# A nanobody against a DUF4387 domain-containing protein

The target, a DUF4387 domain-containing protein from Actinomycetota: METLRDLAKTLRSKNCDPFNTTFDVFFDDPHTYRRVKESGAINAADIAAMYGIQPDQVLGIYFLDGAMAFKVTIVKDIPSSDPDCKDVFGAHQHLQLSNVPIPERSCQ

The starting nanobody, numbered sequentially along its chain: QVQLQESGGGLVQAGGSLRLSCAASGSTISNYIMTWYRQAPGKQREWVATMYVGGRTYYASSVEGRFTLSRDNAKNTVYLQMNSLKPEDTAVYYCNLFGGGGSYWGQGTQVTVSS

Here is the predicted structure of the unmutated complex.
């Protein structure tokens, strides 16, 4: 099964503020954009699972049909009180999202 | 750390059935996207089936109608029920959990279908 990396033209991340990260995903083909949008794979529960966060930490998922793009905003890593804890998201934030499998189409 | 153990592989005659298990430790499987892959000798790894967090399942066209994913949260285990097996289903089967900031693989279990 193809992943979001295989289907997207561009996938990038940026910090909106100290606490939030936004992922921007762009497509150059309307059929591929519609496949991703209609797949149901881009949702709060699955995104939260990818990043090891809770669904309410997925602040927004926005599909912009005119731009053939979608945006996801999440709460950045919550600081741990454990001094040995490392931020598991710090190095390759967009990599997890880029690896999400995208089904061809939902039958339901 | 998330650790995965596949089991349930073996030798079976064509038309037979097997149930593969993927038992996880170190995390709760219901919070992961779960995928079975298979790899036959000399071939690239092939996608078989995926279960998303909400329970939606998708199957490769070569196995649809014959294979069924399920999840037992009490045992922290994912199953692949394989019915009407064919010689072309012969492969090493791998489970994958995707989530928690990573991707986790089992060691694989061999399935051999004789004609």
């Amino acid at each position: 099964m193809e992943t979001l990396r295989d289907l997207a033209k561009t996938l990038r991340s940026k910090n909106c503020d100290p606490f939030n990260t936004t992922f921007d995903v762009f497509f150059d083909d309307p059929h591929t954009y519609r496949r991703v949008k209609e797949s149901g794979a881009i949702n709060a529960a699955d995104i939260a699972a990818m990043y090891g966060i809770q669904p309410d930490q997925v602040l927004g998922i926005y599909f912009l049909d005119g731009a053939m793009a979608f945006k996801v905003t999440i709460v950045k890593d919550i600081p741990s009180s454990d001094p040995d804890c490392k931020d598991v998201f710090g190095a390759h934030q967009h990599l997890q999202l880029s690896n999400v499998p995208i089904p061809e189409r939902s039958c339901q | 750390q998330v650790q995965l153990q596949e089991s349930g592989g073996g030798l079976v005659q064509a038309g037979g059935s097997l149930r593969l298990s993927c038992a996880a430790s170190g995390s709760t499987i219901s919070n992961y996207i779960m995928t079975w892959y298979r790899q036959a000798p000399g071939k690239q790894r092939e996608w078989v089936a995926t279960m998303y967090v909400g329970g939606r399942t998708y199957y490769a066209s070569s196995v649809e109608g014959r294979f069924t994913l399920s999840r037992d949260n009490a045992k922290n285990t994912v199953y692949l029920q394989m019915n009407s097996l064919k010689p072309e289903d012969t492969a090493v089967y791998y489970c994958n959990l995707f989530g928690g900031g990573g991707s986790y693989w089992g060691q694989g279990t061999q399935v051999t279908v004789s004609s």

All structures and binding effects were predicted by computer, not measured.

## 1. p.Gly54Ser

Swapping in p.Gly54Ser was predicted to leave a much weaker binder. Gly54, in the binder's CDR2, had no steady target contact, yet the serine variant could not be placed reliably. The loop may need a backbone conformation that glycine adopts most easily.

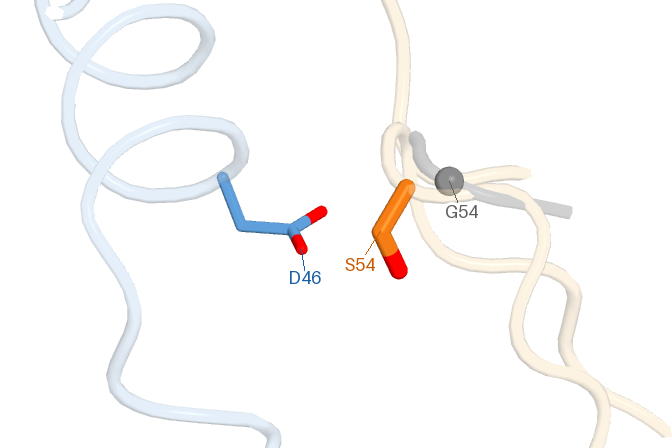
Substitution p.Gly54Ser near target Asp46, with the old side chain gray, the new one orange and target residues blue. In every panel, a dashed line is a polar contact in that particular model; the text counts only contacts that most of the models share.

## 2. p.Arg56Lys

The computed verdict on p.Arg56Lys was greatly reduced binding. Arg56 in CDR2 had hydrogen-bonded to the backbone of target Gly40, whereas the lysine variant found no dependable binding mode. Keeping the positive charge was evidently not enough.

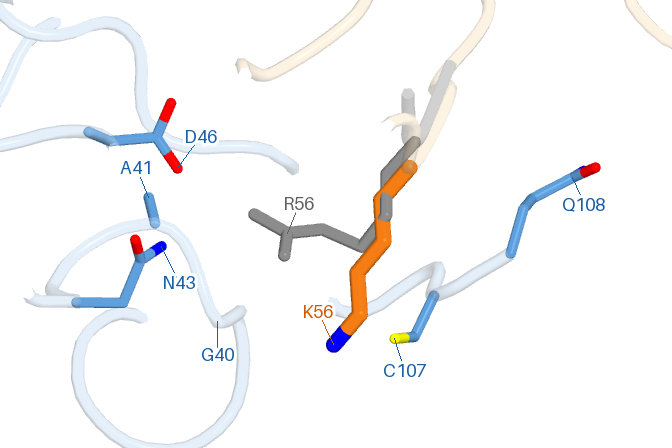
Substitution p.Arg56Lys with target Gly40, Ala41, Asn43 and Asp46.

## 3. p.Arg56Pro

On a first look, p.Arg56Pro seemed to help predicted binding greatly. Proline gave up the hydrogen bond and rested against target Gly40 instead. Binder Gly54 gained a backbone hydrogen bond to target Asp46, binder Ile33 reached target Met50, and binder Val53 traded side-chain contact with Asp46 for target Ala49. Proline's rigid ring may have steadied CDR2 as a long, flexible side chain could not. This candidate became the working design.

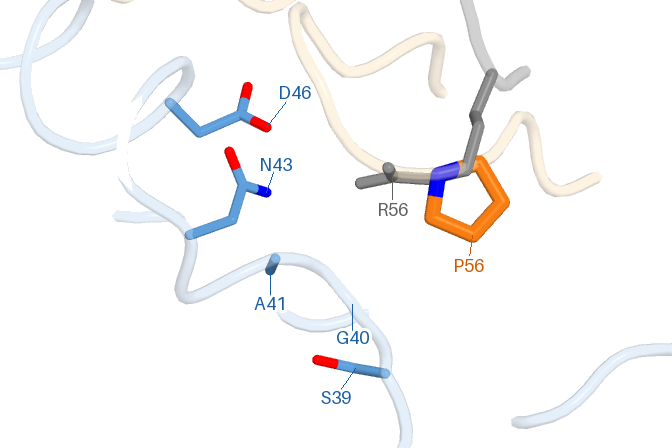
Substitution p.Arg56Pro with target Ser39, Gly40 and Asp46.

## 4. p.Val53Met

Applied to the working design, p.Val53Met strongly disfavored modelled binding. The CDR2 valine had nestled against Ala45 and Ala49 of a target helix, its backbone bonded to target Asp46. Methionine left the pose uncertain, perhaps because this close fit suits a compact side chain.

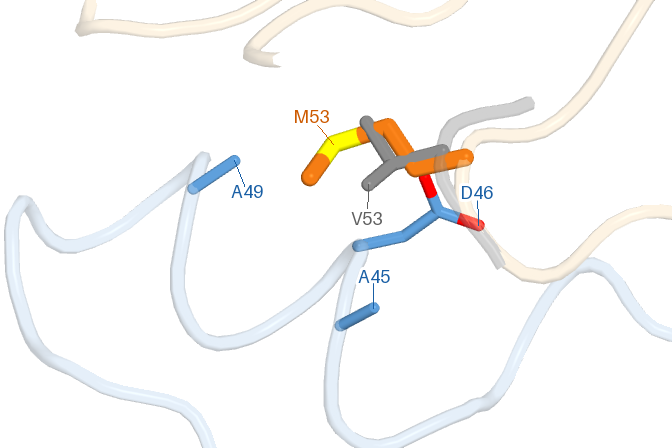
Substitution p.Val53Met with target Ala45, Asp46 and Ala49.

## 5. p.Tyr58Phe

Next, p.Tyr58Phe was examined, and predicted binding was sharply diminished. Tyr58 in CDR2 had touched target Pro103 and hydrogen-bonded to the backbone of target Ser39. Phenylalanine, lacking the hydroxyl, kept Pro103 and reached target Arg105 and Cys107 but lost the bond. The added contacts apparently could not replace that polar anchor.

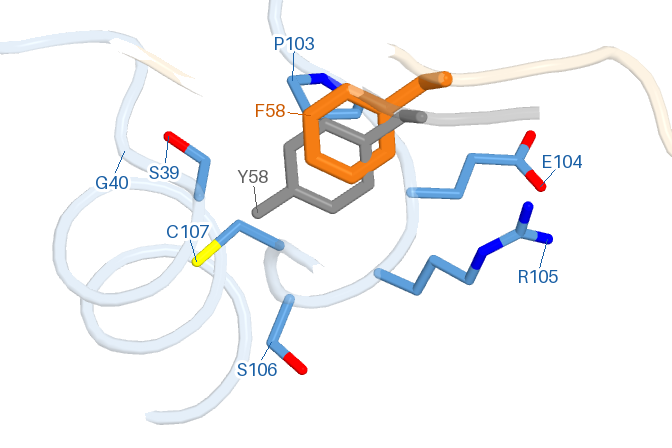
Substitution p.Tyr58Phe with target Ser39, Pro103, Arg105 and Cys107.

## 6. p.Tyr58His and p.Gly100Ala

Introducing p.Tyr58His and p.Gly100Ala was expected to give a stronger binder. His58 preserved the bond to target Ser39 and the contact with target Pro103, and it now lay against Ser39 too, as did binder Pro56. In CDR3, Ala100 kept a backbone bond to target Ala49, although the loop's backbone bonds to target Met50 disappeared. Binder Ile33 shifted to target Pro101, and binder Val53 regained contact with target Asp46.

The smaller polar ring may have let CDR2 settle closer, but neither substitution was tested alone. Both were carried into the working design.

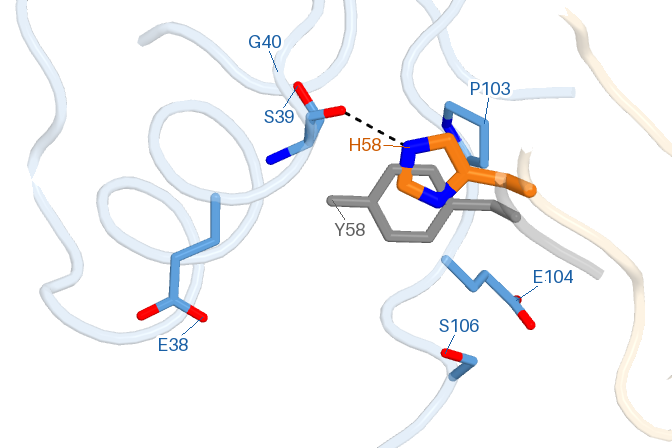
Substitution p.Tyr58His with target Ser39, Gly40 and Pro103.

## 7. p.Tyr59Met

For p.Tyr59Met, the prediction was essentially unchanged binding. Neither residue at this CDR2 position engaged the target steadily, which probably explains the tolerance. The working design kept its tyrosine.

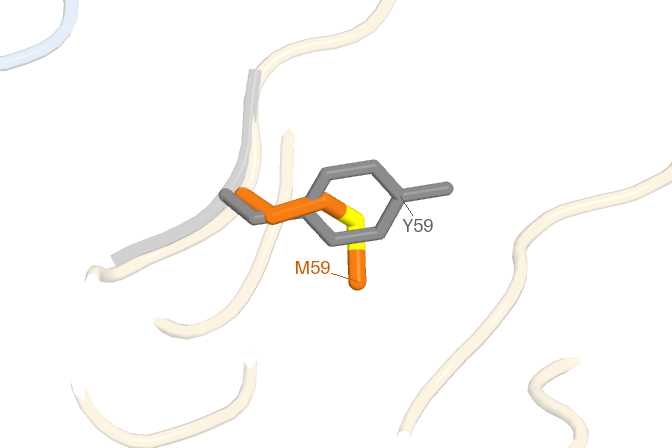
Substitution p.Tyr59Met, with no target residue close enough to be drawn.

## 8. p.Thr35Ile and p.Gly99Lys

Together, p.Thr35Ile and p.Gly99Lys appeared to hurt computed binding badly. Thr35 in CDR1 had only grazed target Met1 and Pro101, while the backbone of Gly99 in CDR3 had bonded to target Gln96. No reliable complex emerged. Lysine may have crowded that close approach, though the isoleucine could also have been responsible.

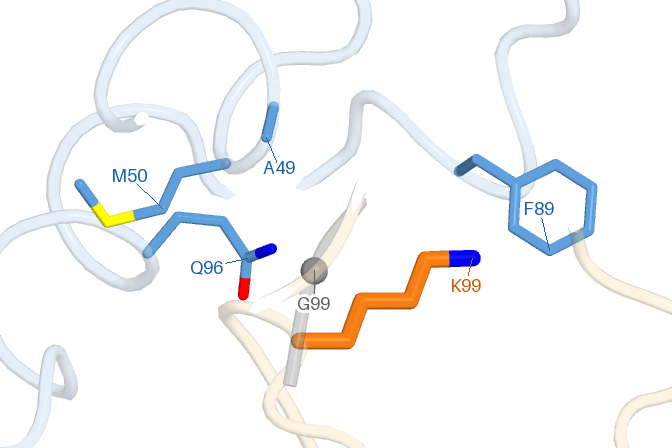
Substitution p.Gly99Lys laid onto the earlier design's pose, with target Ala49, Met50, Phe89 and Gln96.

## 9. p.Phe98Lys and p.Ala100Phe

In the working design, p.Phe98Lys with p.Ala100Phe weighed heavily against predicted binding. Phe98 in CDR3 had covered a largely nonpolar patch of target Met50, Gln96, Asn99, Val100 and Pro101. The variant had no well-defined pose. A charge on that patch, or a bulky ring beside the backbone bond to target Ala49, could each have been costly.

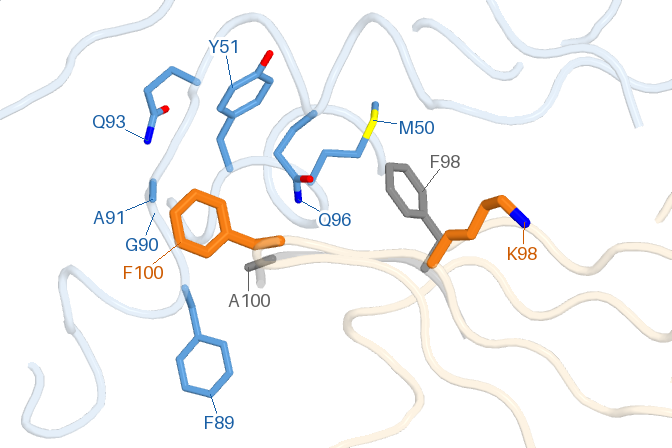
Substitutions p.Phe98Lys and p.Ala100Phe laid onto the earlier design's pose, with target Met50, Tyr51, Phe89 and Gln96.

## 10. p.Phe98Leu

When p.Phe98Leu was examined, modelled binding fell steeply. Of the patch that phenylalanine had covered, leucine reached only target Asn99, and binder Gly99 lost its bond to target Gln96. A new contact between binder Tyr52 and target Pro101 did not compensate. The site seemed to need the breadth of a ring as well as hydrophobicity.

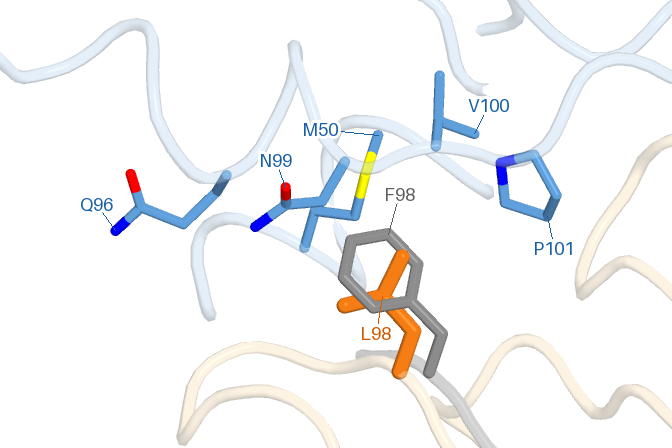
Substitution p.Phe98Leu with target Met50, Gln96, Asn99, Val100 and Pro101.

## 11. p.Tyr52Thr and p.Phe98Leu

Exchanging two residues, p.Tyr52Thr and p.Phe98Leu, was predicted to yield a far weaker binder. Tyr52 in CDR2 had spanned target Ala41, Asp46 and Pro103 and bonded to the backbone of target Pro101. Leu98 alone had been damaging but still allowed a defined pose. Adding threonine removed even that, plausibly because it was too short to bridge those residues.

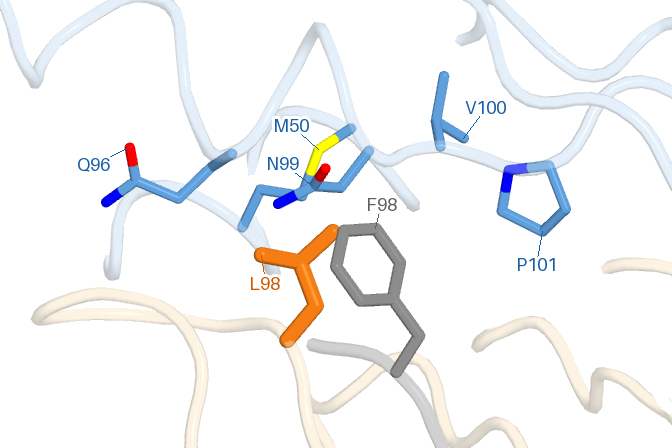
Substitution p.Phe98Leu with target Met50, Gln96, Asn99, Val100 and Pro101.

## 12. p.Phe98Tyr and p.Ala100Phe

The model's verdict on p.Phe98Tyr with p.Ala100Phe was much poorer binding. Despite retaining a ring for the patch around target Met50, the candidate could not be positioned with confidence. Phe100 had also been present in candidate 9, making its bulk a suspect, but the added hydroxyl at binder position 98 could not be cleared.

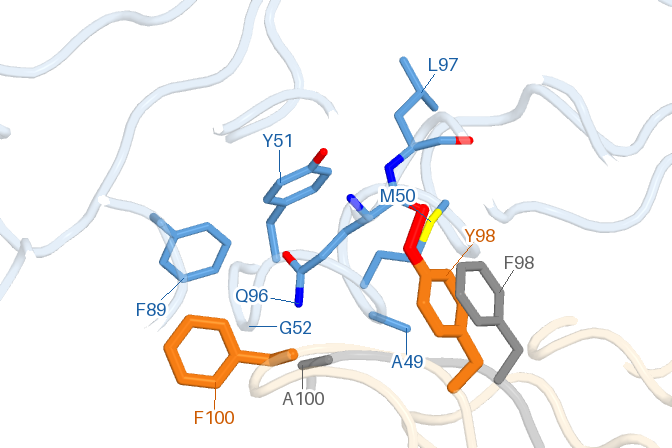
Substitutions p.Phe98Tyr and p.Ala100Phe with target Ala49, Met50, Tyr51 and Gln96.

## 13. p.Tyr52Met and p.Gly101Phe

The pair p.Tyr52Met and p.Gly101Phe looked very harmful to predicted binding. Methionine could not reproduce tyrosine's hydrogen bond to target Pro101, and phenylalanine added bulk where a CDR3 glycine had merely brushed target Gln96. The pose became indeterminate, and the two effects could not be separated.

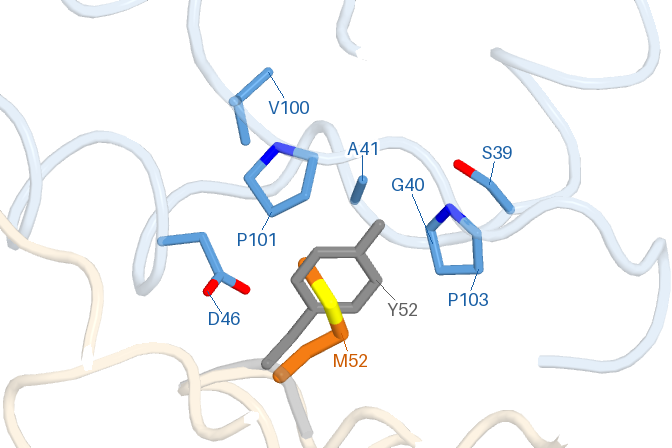
Substitution p.Tyr52Met with target Ala41, Asp46, Pro101 and Pro103.

## 14. p.Asn31Met and p.Val53Trp

Added to the working design, p.Asn31Met and p.Val53Trp strongly disfavored computed binding. Met31 in CDR1 turned a faint contact with target Ala49 into a firmer one. Trp53 kept target Ala45 and the backbone bond to target Asp46 but no longer lay against Asp46 or Ala49. As with methionine in candidate 4, a larger residue at position 53 may have fitted poorly, although Met31 could have contributed.

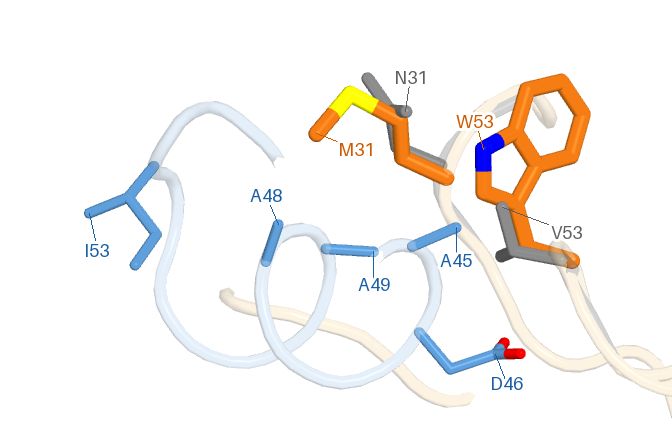
Substitutions p.Asn31Met and p.Val53Trp with target Ala45, Asp46 and Ala49.

## 15. p.Ala100Pro

Here p.Ala100Pro was considered, and expected binding was greatly diminished. Proline touched target Ala49 but lost the backbone-to-backbone hydrogen bond that alanine had made with it. Proline has no amide hydrogen to donate and restricts the backbone, and either property could explain the loss.

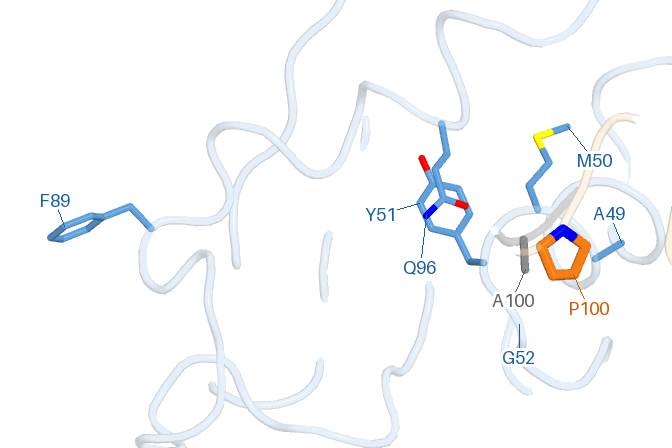
Substitution p.Ala100Pro with target Ala49, Met50 and Tyr51.

## 16. p.His58Gln

Putting in p.His58Gln was predicted to weaken the binder severely. Glutamine retained the hydrogen bond to target Ser39 and the contact with target Pro103, but neither it nor binder Pro56 rested against Ser39 any longer. Taken with the phenylalanine result, this suggested that the position needed both a ring and a hydrogen-bond donor.

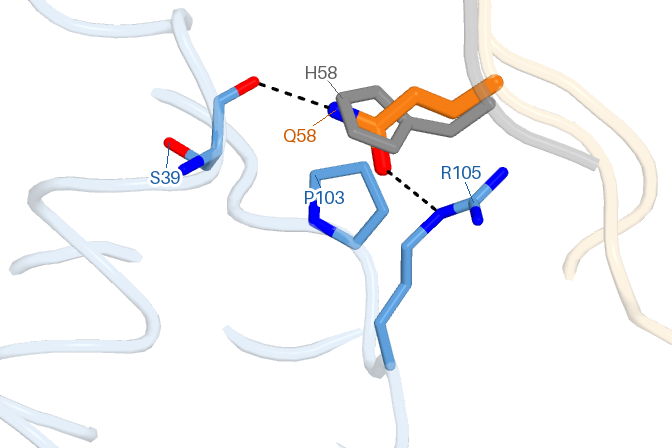
Substitution p.His58Gln with target Ser39, Pro103 and Arg105.

## 17. p.Gly55Ala

The computed result for p.Gly55Ala was greatly reduced binding. This CDR2 residue kept its backbone bond to target Asp46, but other contacts lapsed: binder Pro56 with target Ser39, and framework Tyr37 and Trp47 with target Met1 and Pro103, respectively. Binder Tyr52 gained contact with target Pro101. The added methyl group may have strained the turn and shifted the nanobody.

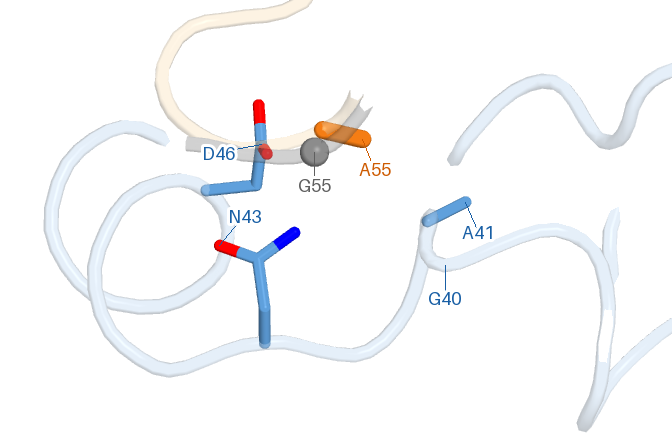
Substitution p.Gly55Ala with target Gly40, Ala41, Asn43 and Asp46.

## The final design and what the predictions favor

Candidate 6 was the best overall, carrying p.Arg56Pro, p.Tyr58His and p.Gly100Ala. Its interface was modelled with confidence, and its predicted binding was far better than that of the starting nanobody.

Final sequence: QVQLQESGGGLVQAGGSLRLSCAASGSTISNYIMTWYRQAPGKQREWVATMYVGGPTHYASSVEGRFTLSRDNAKNTVYLQMNSLKPEDTAVYYCNLFGAGGSYWGQGTQVTVSS

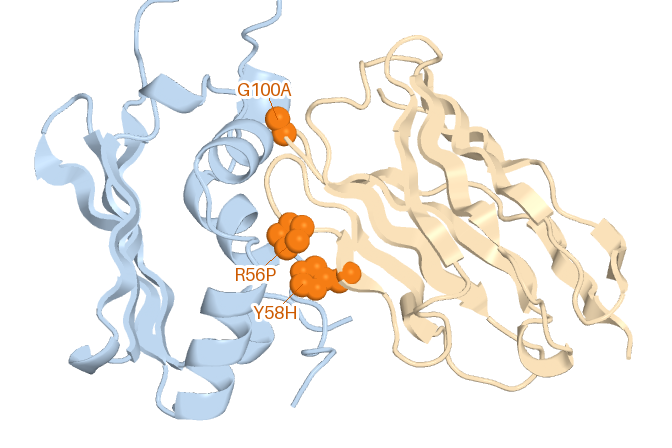
The final complex, with the target pale blue, the binder pale orange and the side chains that differ from the start as orange spheres.

The predictions favored a compact CDR2 fitted around target Asp46. Binder Val53, Gly54 and Gly55 all bonded to that residue through their backbones, and every candidate that enlarged one of them fared much worse. Proline suited binder position 56, against target Ser39 and Gly40. Position 58 did best with a ring able to hydrogen-bond to target Ser39, while Tyr52 linked target Asp46 to the loop bearing Pro101 and Pro103.

In CDR3, the predictions favored phenylalanine at position 98 over the patch around target Met50, followed by small residues whose backbones could reach target Gln96 and Ala49. They argued against leucine at 98 and proline at 100 and, less certainly because the substitutions came in pairs, against bulk at 99 to 101 or replacement of Tyr52.